Design review of a minibinder against an Infirmifilum DUF424 family protein

An aromatic ring with a hydrogen-bonding tip, a tyrosine on a β-strand, stood out in the binding site of the target, a DUF424 family protein from Infirmifilum. The binder was a 93-residue miniprotein. All structures and effects here were computed rather than measured, with each outcome resting on a model's assessment of the predicted interface.

Target sequence: MRRIAVKVHTSGQYTLLAMCDEDLLGKEVNHGRVRVKFTEGFFGDNLLDPDSPELDAMLARADSITAFGRTCVERLARTFPSVSEAMIEVGGIPHVQIFKVPFE

Starting binder: RKFSRLIGKGVRVKSSRGVIPAKVVRKGGLKARINVFKDDKDPKKAMVTVRVNEPADDDFLDEIEAAVDELLDDEVEDVNIFIGVYDEDEELQ

The two are predicted to dock like this:
């Protein structure tokens, strides 16, 4: 079963859950001139099963989510159906962002 | 310092949580909400998330980068900016 890497970041009161598929850690992909690096410093060294109750709690608490990878995006689509229509591909990797709080 | 920016779509999910303060940049009808996150293992790196209410033109993207630059410590050298354009249908979730 594929696992996912997760890390919670905080800026003031605002939280971001960074997620990527386990197999992306330590890699980078190119999307045009943009290079995306999947570092443990940002996507974390906490590996979770997609069905883990810990992930359920993290998804509920996060103010925003930034996710890369097929396993991550498919998991998010189960909780947030609109994800399937909003995802893009970055260097062949599925990617989506979720925002929960009002704009201002 | 080096900016790498990726533009994609964002999903809005309703939350009972109220407004949380953040930097907002405006140009006409365009607005961007900016949040900066530093790497807690590497003080030279940061990730920035930006929500924009509609596709931004190049001038507005320059204003966003200028605002991000003002929010970052001088020691930050590598910045990834993830821009999500707001999707009107997301409010129906």
């Amino acid at each position: 079963m594929r696992r996912i890497a997760v890390k919670v970041h905080t800026s003031g009161q605002y939280t971001l859950l960074a997620m990527c598929d386990e197999d992306l850690l330590g890699k980078e992909v190119n999307h045009g001139r943009v290079r995306v690096k999947f570092t443990e410093g940002f996507f974390g060294d906490n590996l979770l099963d997609p069905d883990s109750p810990e992930l359920d709690a993290m998804l509920a608490r996060a103010d925003s989510i930034t996710a890369f990878g097929r396993t991550c995006v498919e998991r998010l689509a189960r909780t947030f159906p609109s994800v399937s229509e909003a995802m893009i591909e970055v260097g062949g990797i599925p990617h989506v962002q979720i925002f929960k709080v009002p704009f201002e | 310092r080096k900016f790498s920016r990726l533009i994609g779509k964002g999903v809005r999910v309703k939350s009972s949580r109220g407004v949380i303060p953040a930097k907002v940049v405006r140009k006409g009808g365009l607005k961007a909400r900016i949040n900066v996150f530093k790497d807690d293992k590497d003080p030279k790196k940061a990730m920035v998330t930006v929500r924009v209410n509609e596709p931004a033109d190049d001038d507005f993207l320059d204003e966003i980068e200028a605002a991000v630059d003002e929010l970052l410590d001088d020691e930050v050298e590598d910045v990834n900016i993830f821009i999500g354009v707001y999707d009107e249908d997301e409010e129906l979730q």

Each step made substitutions in the template, the best binder up to that point.

Step 1 made R5Y/V11E. Binder Arg5 had only grazed target Val34, while Val11 lay against target Ser82 and Val83. The pair was predicted to be damaging. Glu11 kept the backbone hydrogen bonds to target Gln97 and Phe99 and bonded to Ser82, but traded Val83 for Ala86. A charge may have suited this partly nonpolar spot poorly.

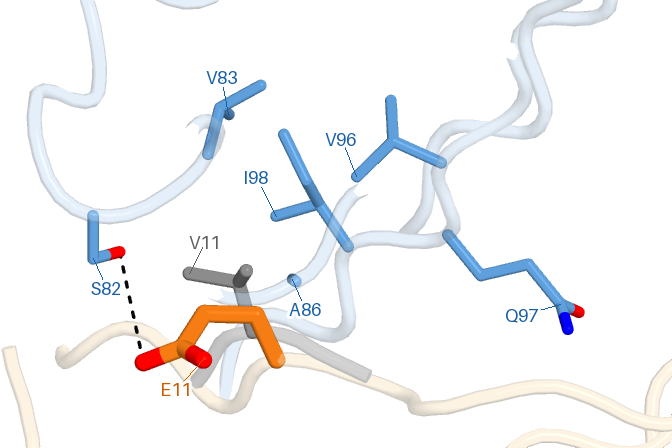
V11E, with the old side chain gray, the new one orange and target residues, including Ser82, Val83 and Ala86, blue. In every panel, a dashed line is a polar contact in that particular model; the discussion ignores those that don't recur across predictions.

Step 2 combined K9Q/S15I/A32Y, whose original residues touched target Ala86, Lys100 and, faintly, Phe103, respectively. The predicted effect was severely damaging. Ile15 formed backbone bonds to target Val101 and Phe103, but the binder shifted and its Arg17 lost target Gln13 and Asp63. That displacement was a plausible cause, though no single substitution could be blamed.

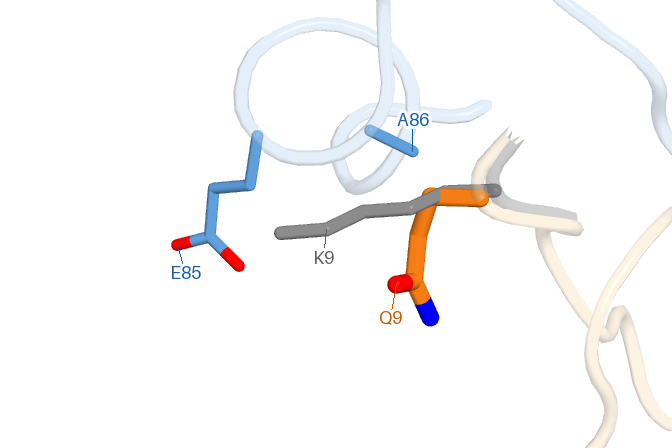
K9Q beside target Glu85 and Ala86.

Step 3 tried I20R/A32L. Binder Ile20 had rested on target Gln13, Tyr14 and Val101, and Ala32 had brushed Phe103. The changes were predicted to be tolerated, with no gain, so the template stayed. Arg20 still reached Gln13 and Tyr14, perhaps because its long aliphatic stem could stand in for isoleucine, and Leu32 made no lasting contact.

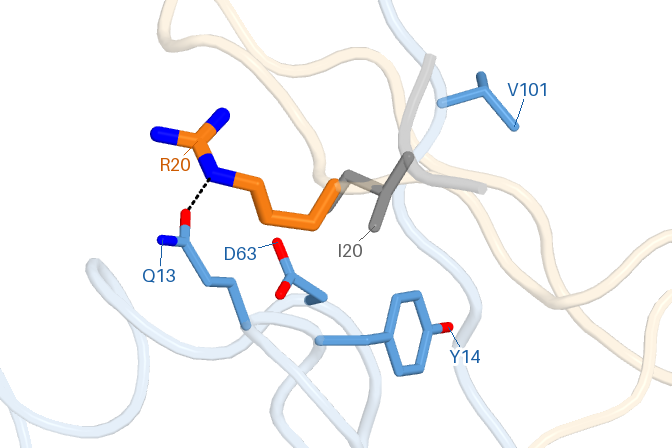
I20R with target Gln13, Tyr14 and Val101.

In step 4, L6A/G84L replaced a leucine nestled among target His31, Phe68 and Val90 and a glycine at the fringe of Gln97 and Phe99. This was predicted to be damaging. Leu84 met target Gln97, but Ala6 scarcely reached the target and the binder moved. A methyl group was probably too small for the hydrophobic patch.

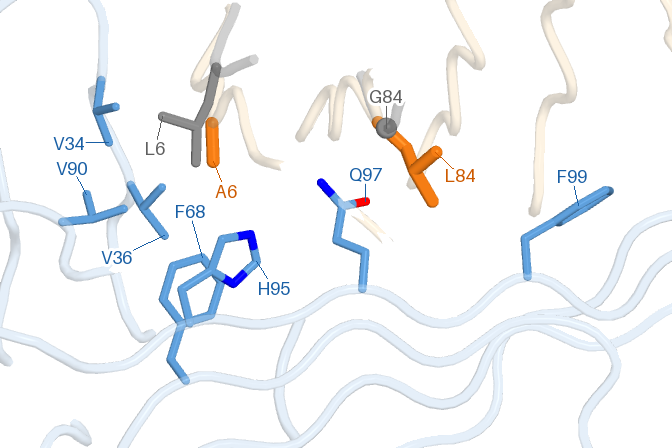
L6A/G84L with target Phe68, Val90, Gln97 and Phe99.

Step 5 introduced S15I/I83Y, where the serine had touched target Lys100 and the isoleucine's backbone had bonded to Gln97. The prediction marked it as damaging. Tyr83 kept that bond. As in step 2, Ile15 added backbone bonds to target Val101 and Phe103 while binder Arg17 lost its bond to Gln13, suggesting that isoleucine here disturbed the adjoining loop.

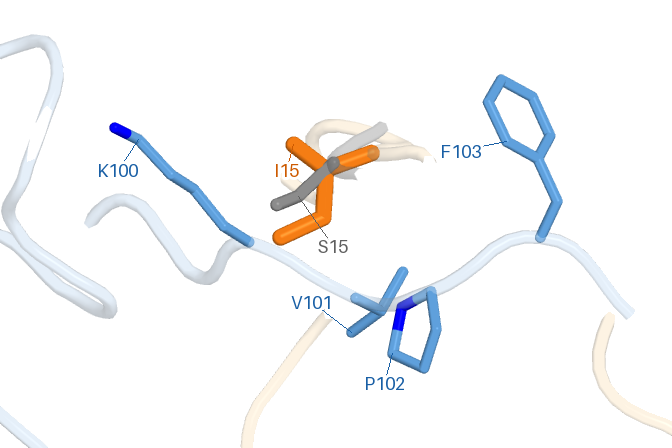
S15I alongside target Lys100 through Phe103.

Step 6 made R17A/R26K. Binder Arg17 had formed a salt bridge with target Asp63 and a hydrogen bond to the Gln13 backbone, and Arg26 had paired with target Glu104. Replacing them was predicted to be damaging. Ala17 hardly reached Asp63, and Lys26 found no stable partner. The loss of charge pairing likely explained the result.

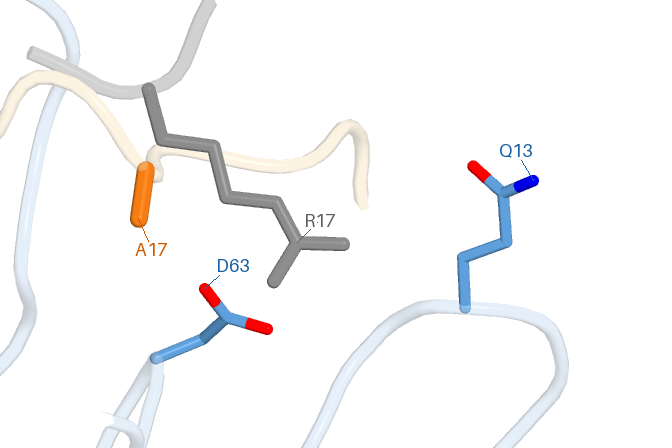
R17A near target Gln13 and Asp63.

Step 7 brought V13W/R17M/R33M. Binder Val13 had sat against target Phe80, Ile98 and Lys100, Arg17 had held Gln13 and Asp63, and Arg33 had bonded to the Phe103 backbone. Together the substitutions were predicted to be damaging. Trp13 lost target Ile98, and neither methionine could replace arginine's polar bonds. Either loss could have contributed.

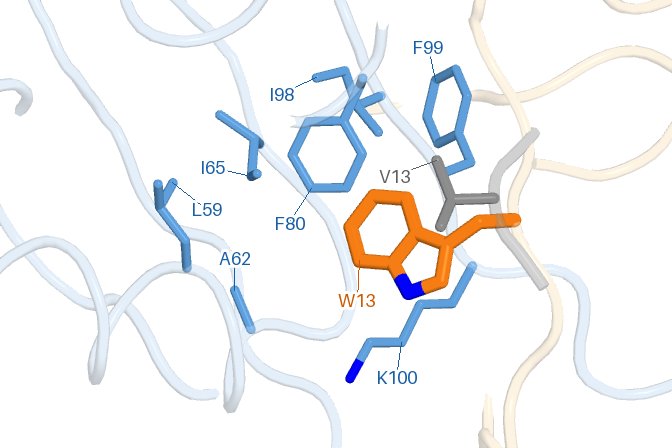
V13W among target Phe80, Ile98 and Lys100.

Step 8 tested V11A/V24I/R26G. Binder Val11 had contacted target Ser82 and Val83, Val24 had met Phe103, and Arg26 had paired with Glu104. The set was predicted to be tolerated but no better, and was not kept. Ala11 preserved the backbone bonds, Ile24 touched target Phe103 and Glu104, and the salt bridge vanished. That bridge seemed dispensable, which pointed to Arg17 as the likelier loss in step 6.

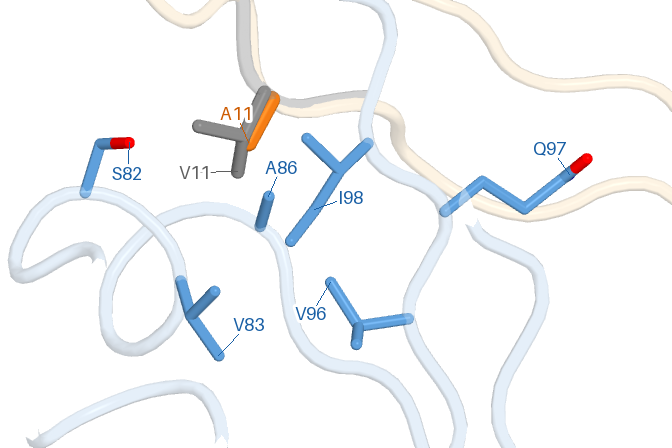
V11A facing target Ser82, Val83 and Gln97.

Step 9 made N35F/R51Q. Binder Asn35 had touched target Tyr14, while Arg51 lay on target Phe99 and Phe103 and bonded to the Val101 and Pro102 backbone. The pair was predicted to be advantageous and entered the template. Phe35 rested against Tyr14, and Gln51 hydrogen-bonded to it while keeping Phe99. Binder Lys9 also gained target Ile88 and a backbone bond to Gln97. Giving the tyrosine both an aromatic and a polar partner may have helped, though the substitutions were never separated.

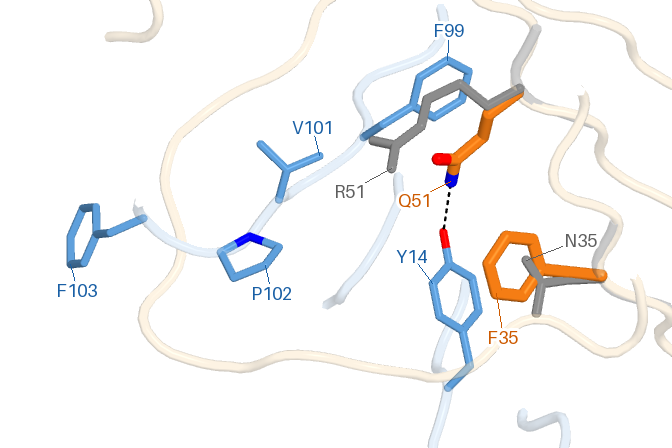
N35F/R51Q with target Tyr14, Phe99 and Val101 through Phe103.

In step 10, L6I/K41S changed the leucine on target His31, Phe68 and Val90 and a lysine that by then had no steady contact. A damaging effect was predicted. Ile6 touched target Val36 and Val90 but left His31 and Phe68, and Ser41 merely skimmed Gly41. Isoleucine branches closer to the backbone and probably fitted the patch less well.

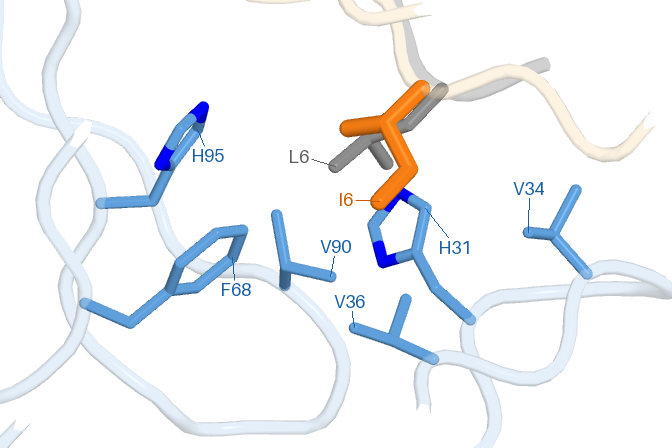
L6I among target His31, Val36, Phe68 and Val90.

Step 11 tried R12L/D40I. Binder Arg12 had lain across target Phe99 and Val101, and Asp40 had formed a salt bridge with target Lys7. This was predicted to be strongly damaging. Leu12 kept both neighbours, but the bridge disappeared and binder Lys9 gave up target Ile88 and Gln97. These losses may have mattered, but did not clearly explain so large an effect.

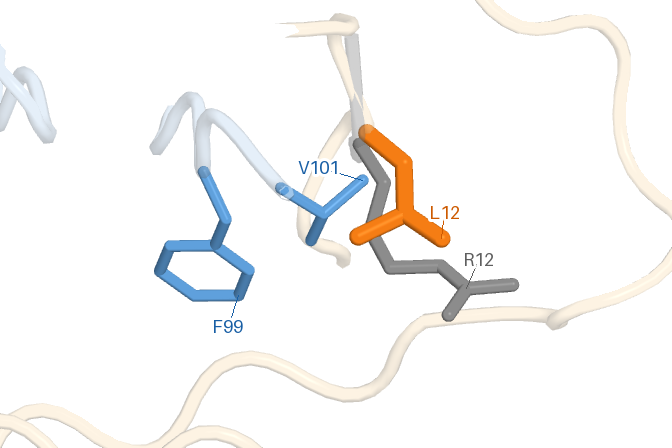
R12L against target Phe99 and Val101.

Step 12 introduced S15R/L92K. Binder Ser15 had touched target Lys100, with backbone bonds to Val101 and Phe103, and Leu92 had covered Val101. The combination came out as damaging in the prediction. Arg15 gained a salt bridge to target Asp63 and bonds to the nearby backbone, yet sat close to the positive Lys100, while Lys92 lost contact. Repulsion or lost packing may have outweighed the new bonds.

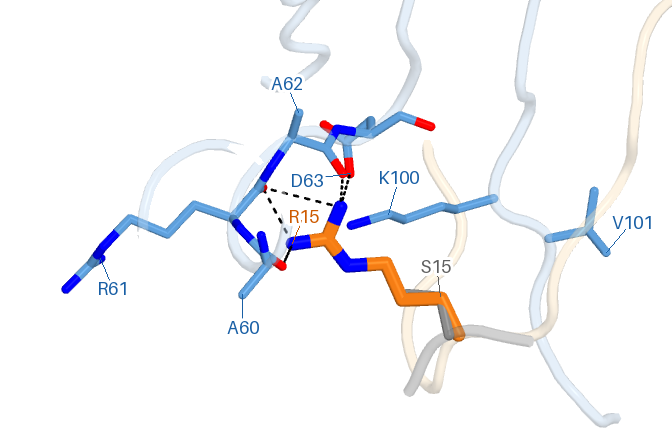
S15R with target Ala60 through Asp63, Lys100 and Val101.

Step 13 made L6Y/M47L, replacing the leucine on target His31, Phe68 and Val90 and a methionine on Phe42. It was predicted to be damaging. Leu47 added target His9, whereas Tyr6 exchanged His31 and Phe68 for Val36 and His95. Smaller, differently branched and larger residues had all loosened those contacts, suggesting a preference for leucine's shape, although each came with another substitution.

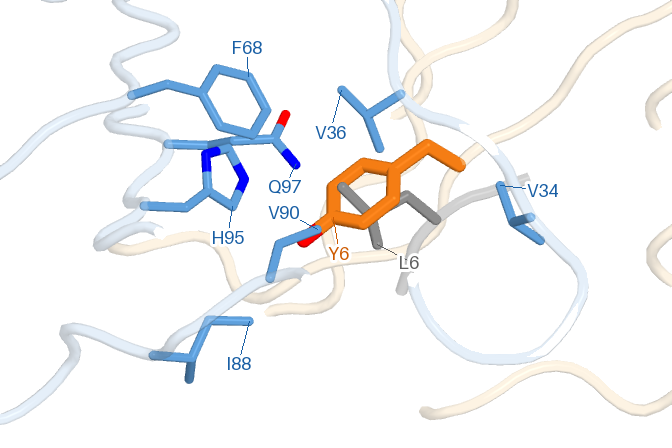
L6Y with target Val36, Phe68, Val90 and His95.

Step 14 combined G10A/D39E/D78E. Binder Gly10 had only brushed target Gln97 and Phe99, Asp39 had grazed Gly41, and Asp78 had no stable contact. The predicted effect was advantageous, and all three were carried forward. Ala10 settled onto Gln97 and Phe99, Glu39 reached Gly41, and Glu78 remained unengaged. The added methyl plausibly filled a small gap beside the paired strands, though its share was not isolated.

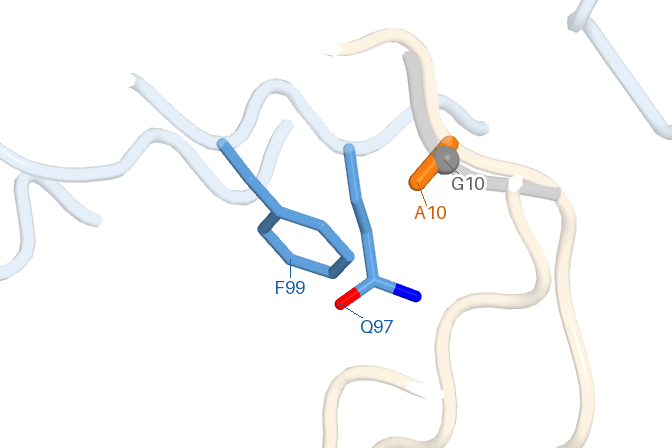
G10A next to target Gln97 and Phe99.

Step 15 tested T49E/Y86F, where the threonine had touched target Leu16 and the tyrosine target Phe99. Predicted to be advantageous, the pair joined the template. Glu49 hydrogen-bonded to target Tyr14 and Ser64 and lay along Leu16 and Phe99, while Phe86 stayed on Phe99. Glutamate's length probably let it cross the nonpolar surface to reach the hydroxyls, though Y86F may also have contributed.

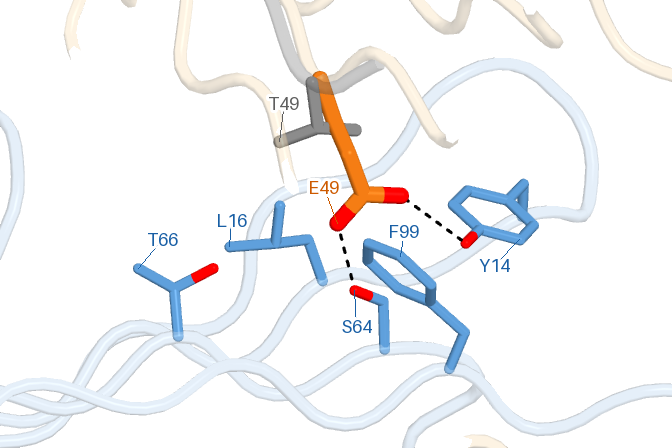
T49E with target Tyr14, Leu16, Ser64 and Phe99.

Step 16 made F37S/M47K. Binder Phe37 had spanned target His9, Thr10, Ser11, Tyr14 and Leu16, and Met47 had rested on Leu16 and Phe42. The change was predicted to be severely damaging. Ser37 kept only glancing contacts, Lys47 left Leu16, and binder Gln51 lost its bond to Tyr14. Stripping the hydrophobic cover from this face of the target was the likely cause.

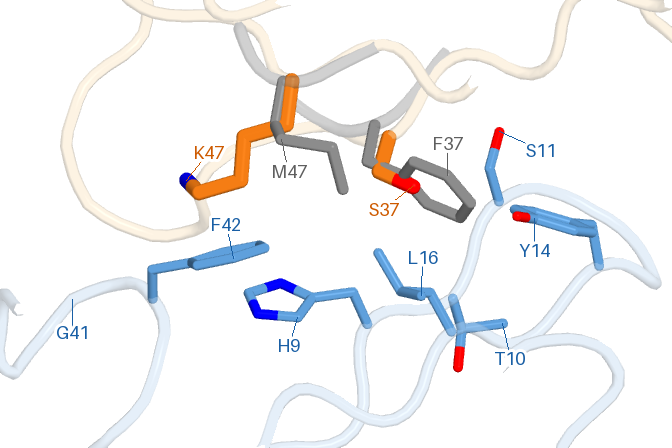
F37S/M47K with target His9, Tyr14, Leu16 and Phe42.

The best design was the template from step 15. It carried G10A/N35F/D39E/T49E/R51Q/D78E/Y86F and had a confidently modelled interface, predicted to be far better than the starting one.

Final binder: RKFSRLIGKAVRVKSSRGVIPAKVVRKGGLKARIFVFKEDKDPKKAMVEVQVNEPADDDFLDEIEAAVDELLDDEVEEVNIFIGVFDEDEELQ

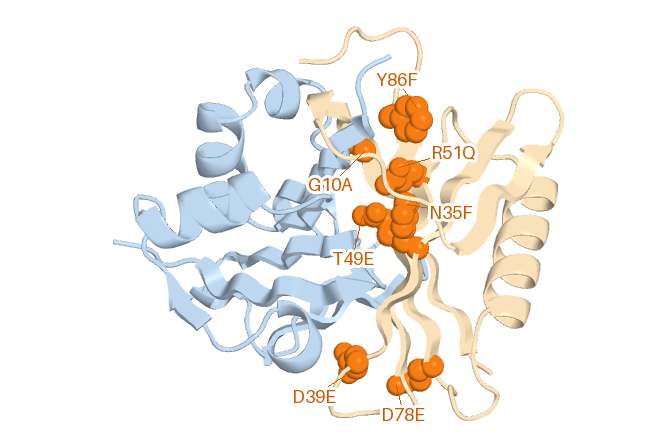
The final complex, with the target pale blue, the binder pale orange and the side chains that differ from the start as orange spheres.

Overall, the predictions favored a binder strand, positions 9 to 15, paired through its backbone with target Gln97, Phe99 and Val101. In and around that strand they favored leucine at 6 for the target's His31, Phe68 and Val90 patch, alanine at 10, compact nonpolar residues at 11 and 13, serine at 15, and arginine at 17 for target Asp63. Around target Tyr14 and Leu16 they favored aromatic rings at binder positions 35 and 37, a hydrophobic residue at 47, and hydrogen-bonding glutamate and glutamine at 49 and 51. Binder positions 20, 24 and 26 appeared more forgiving. The predictions disfavored replacing binder Leu6 or Arg17, adding charge at 11 or 47, adding bulk at 13 or 15, shrinking Phe37, and making Arg12 and Asp40 both nonpolar. Because substitutions always came in groups, each single-position preference remained an inference.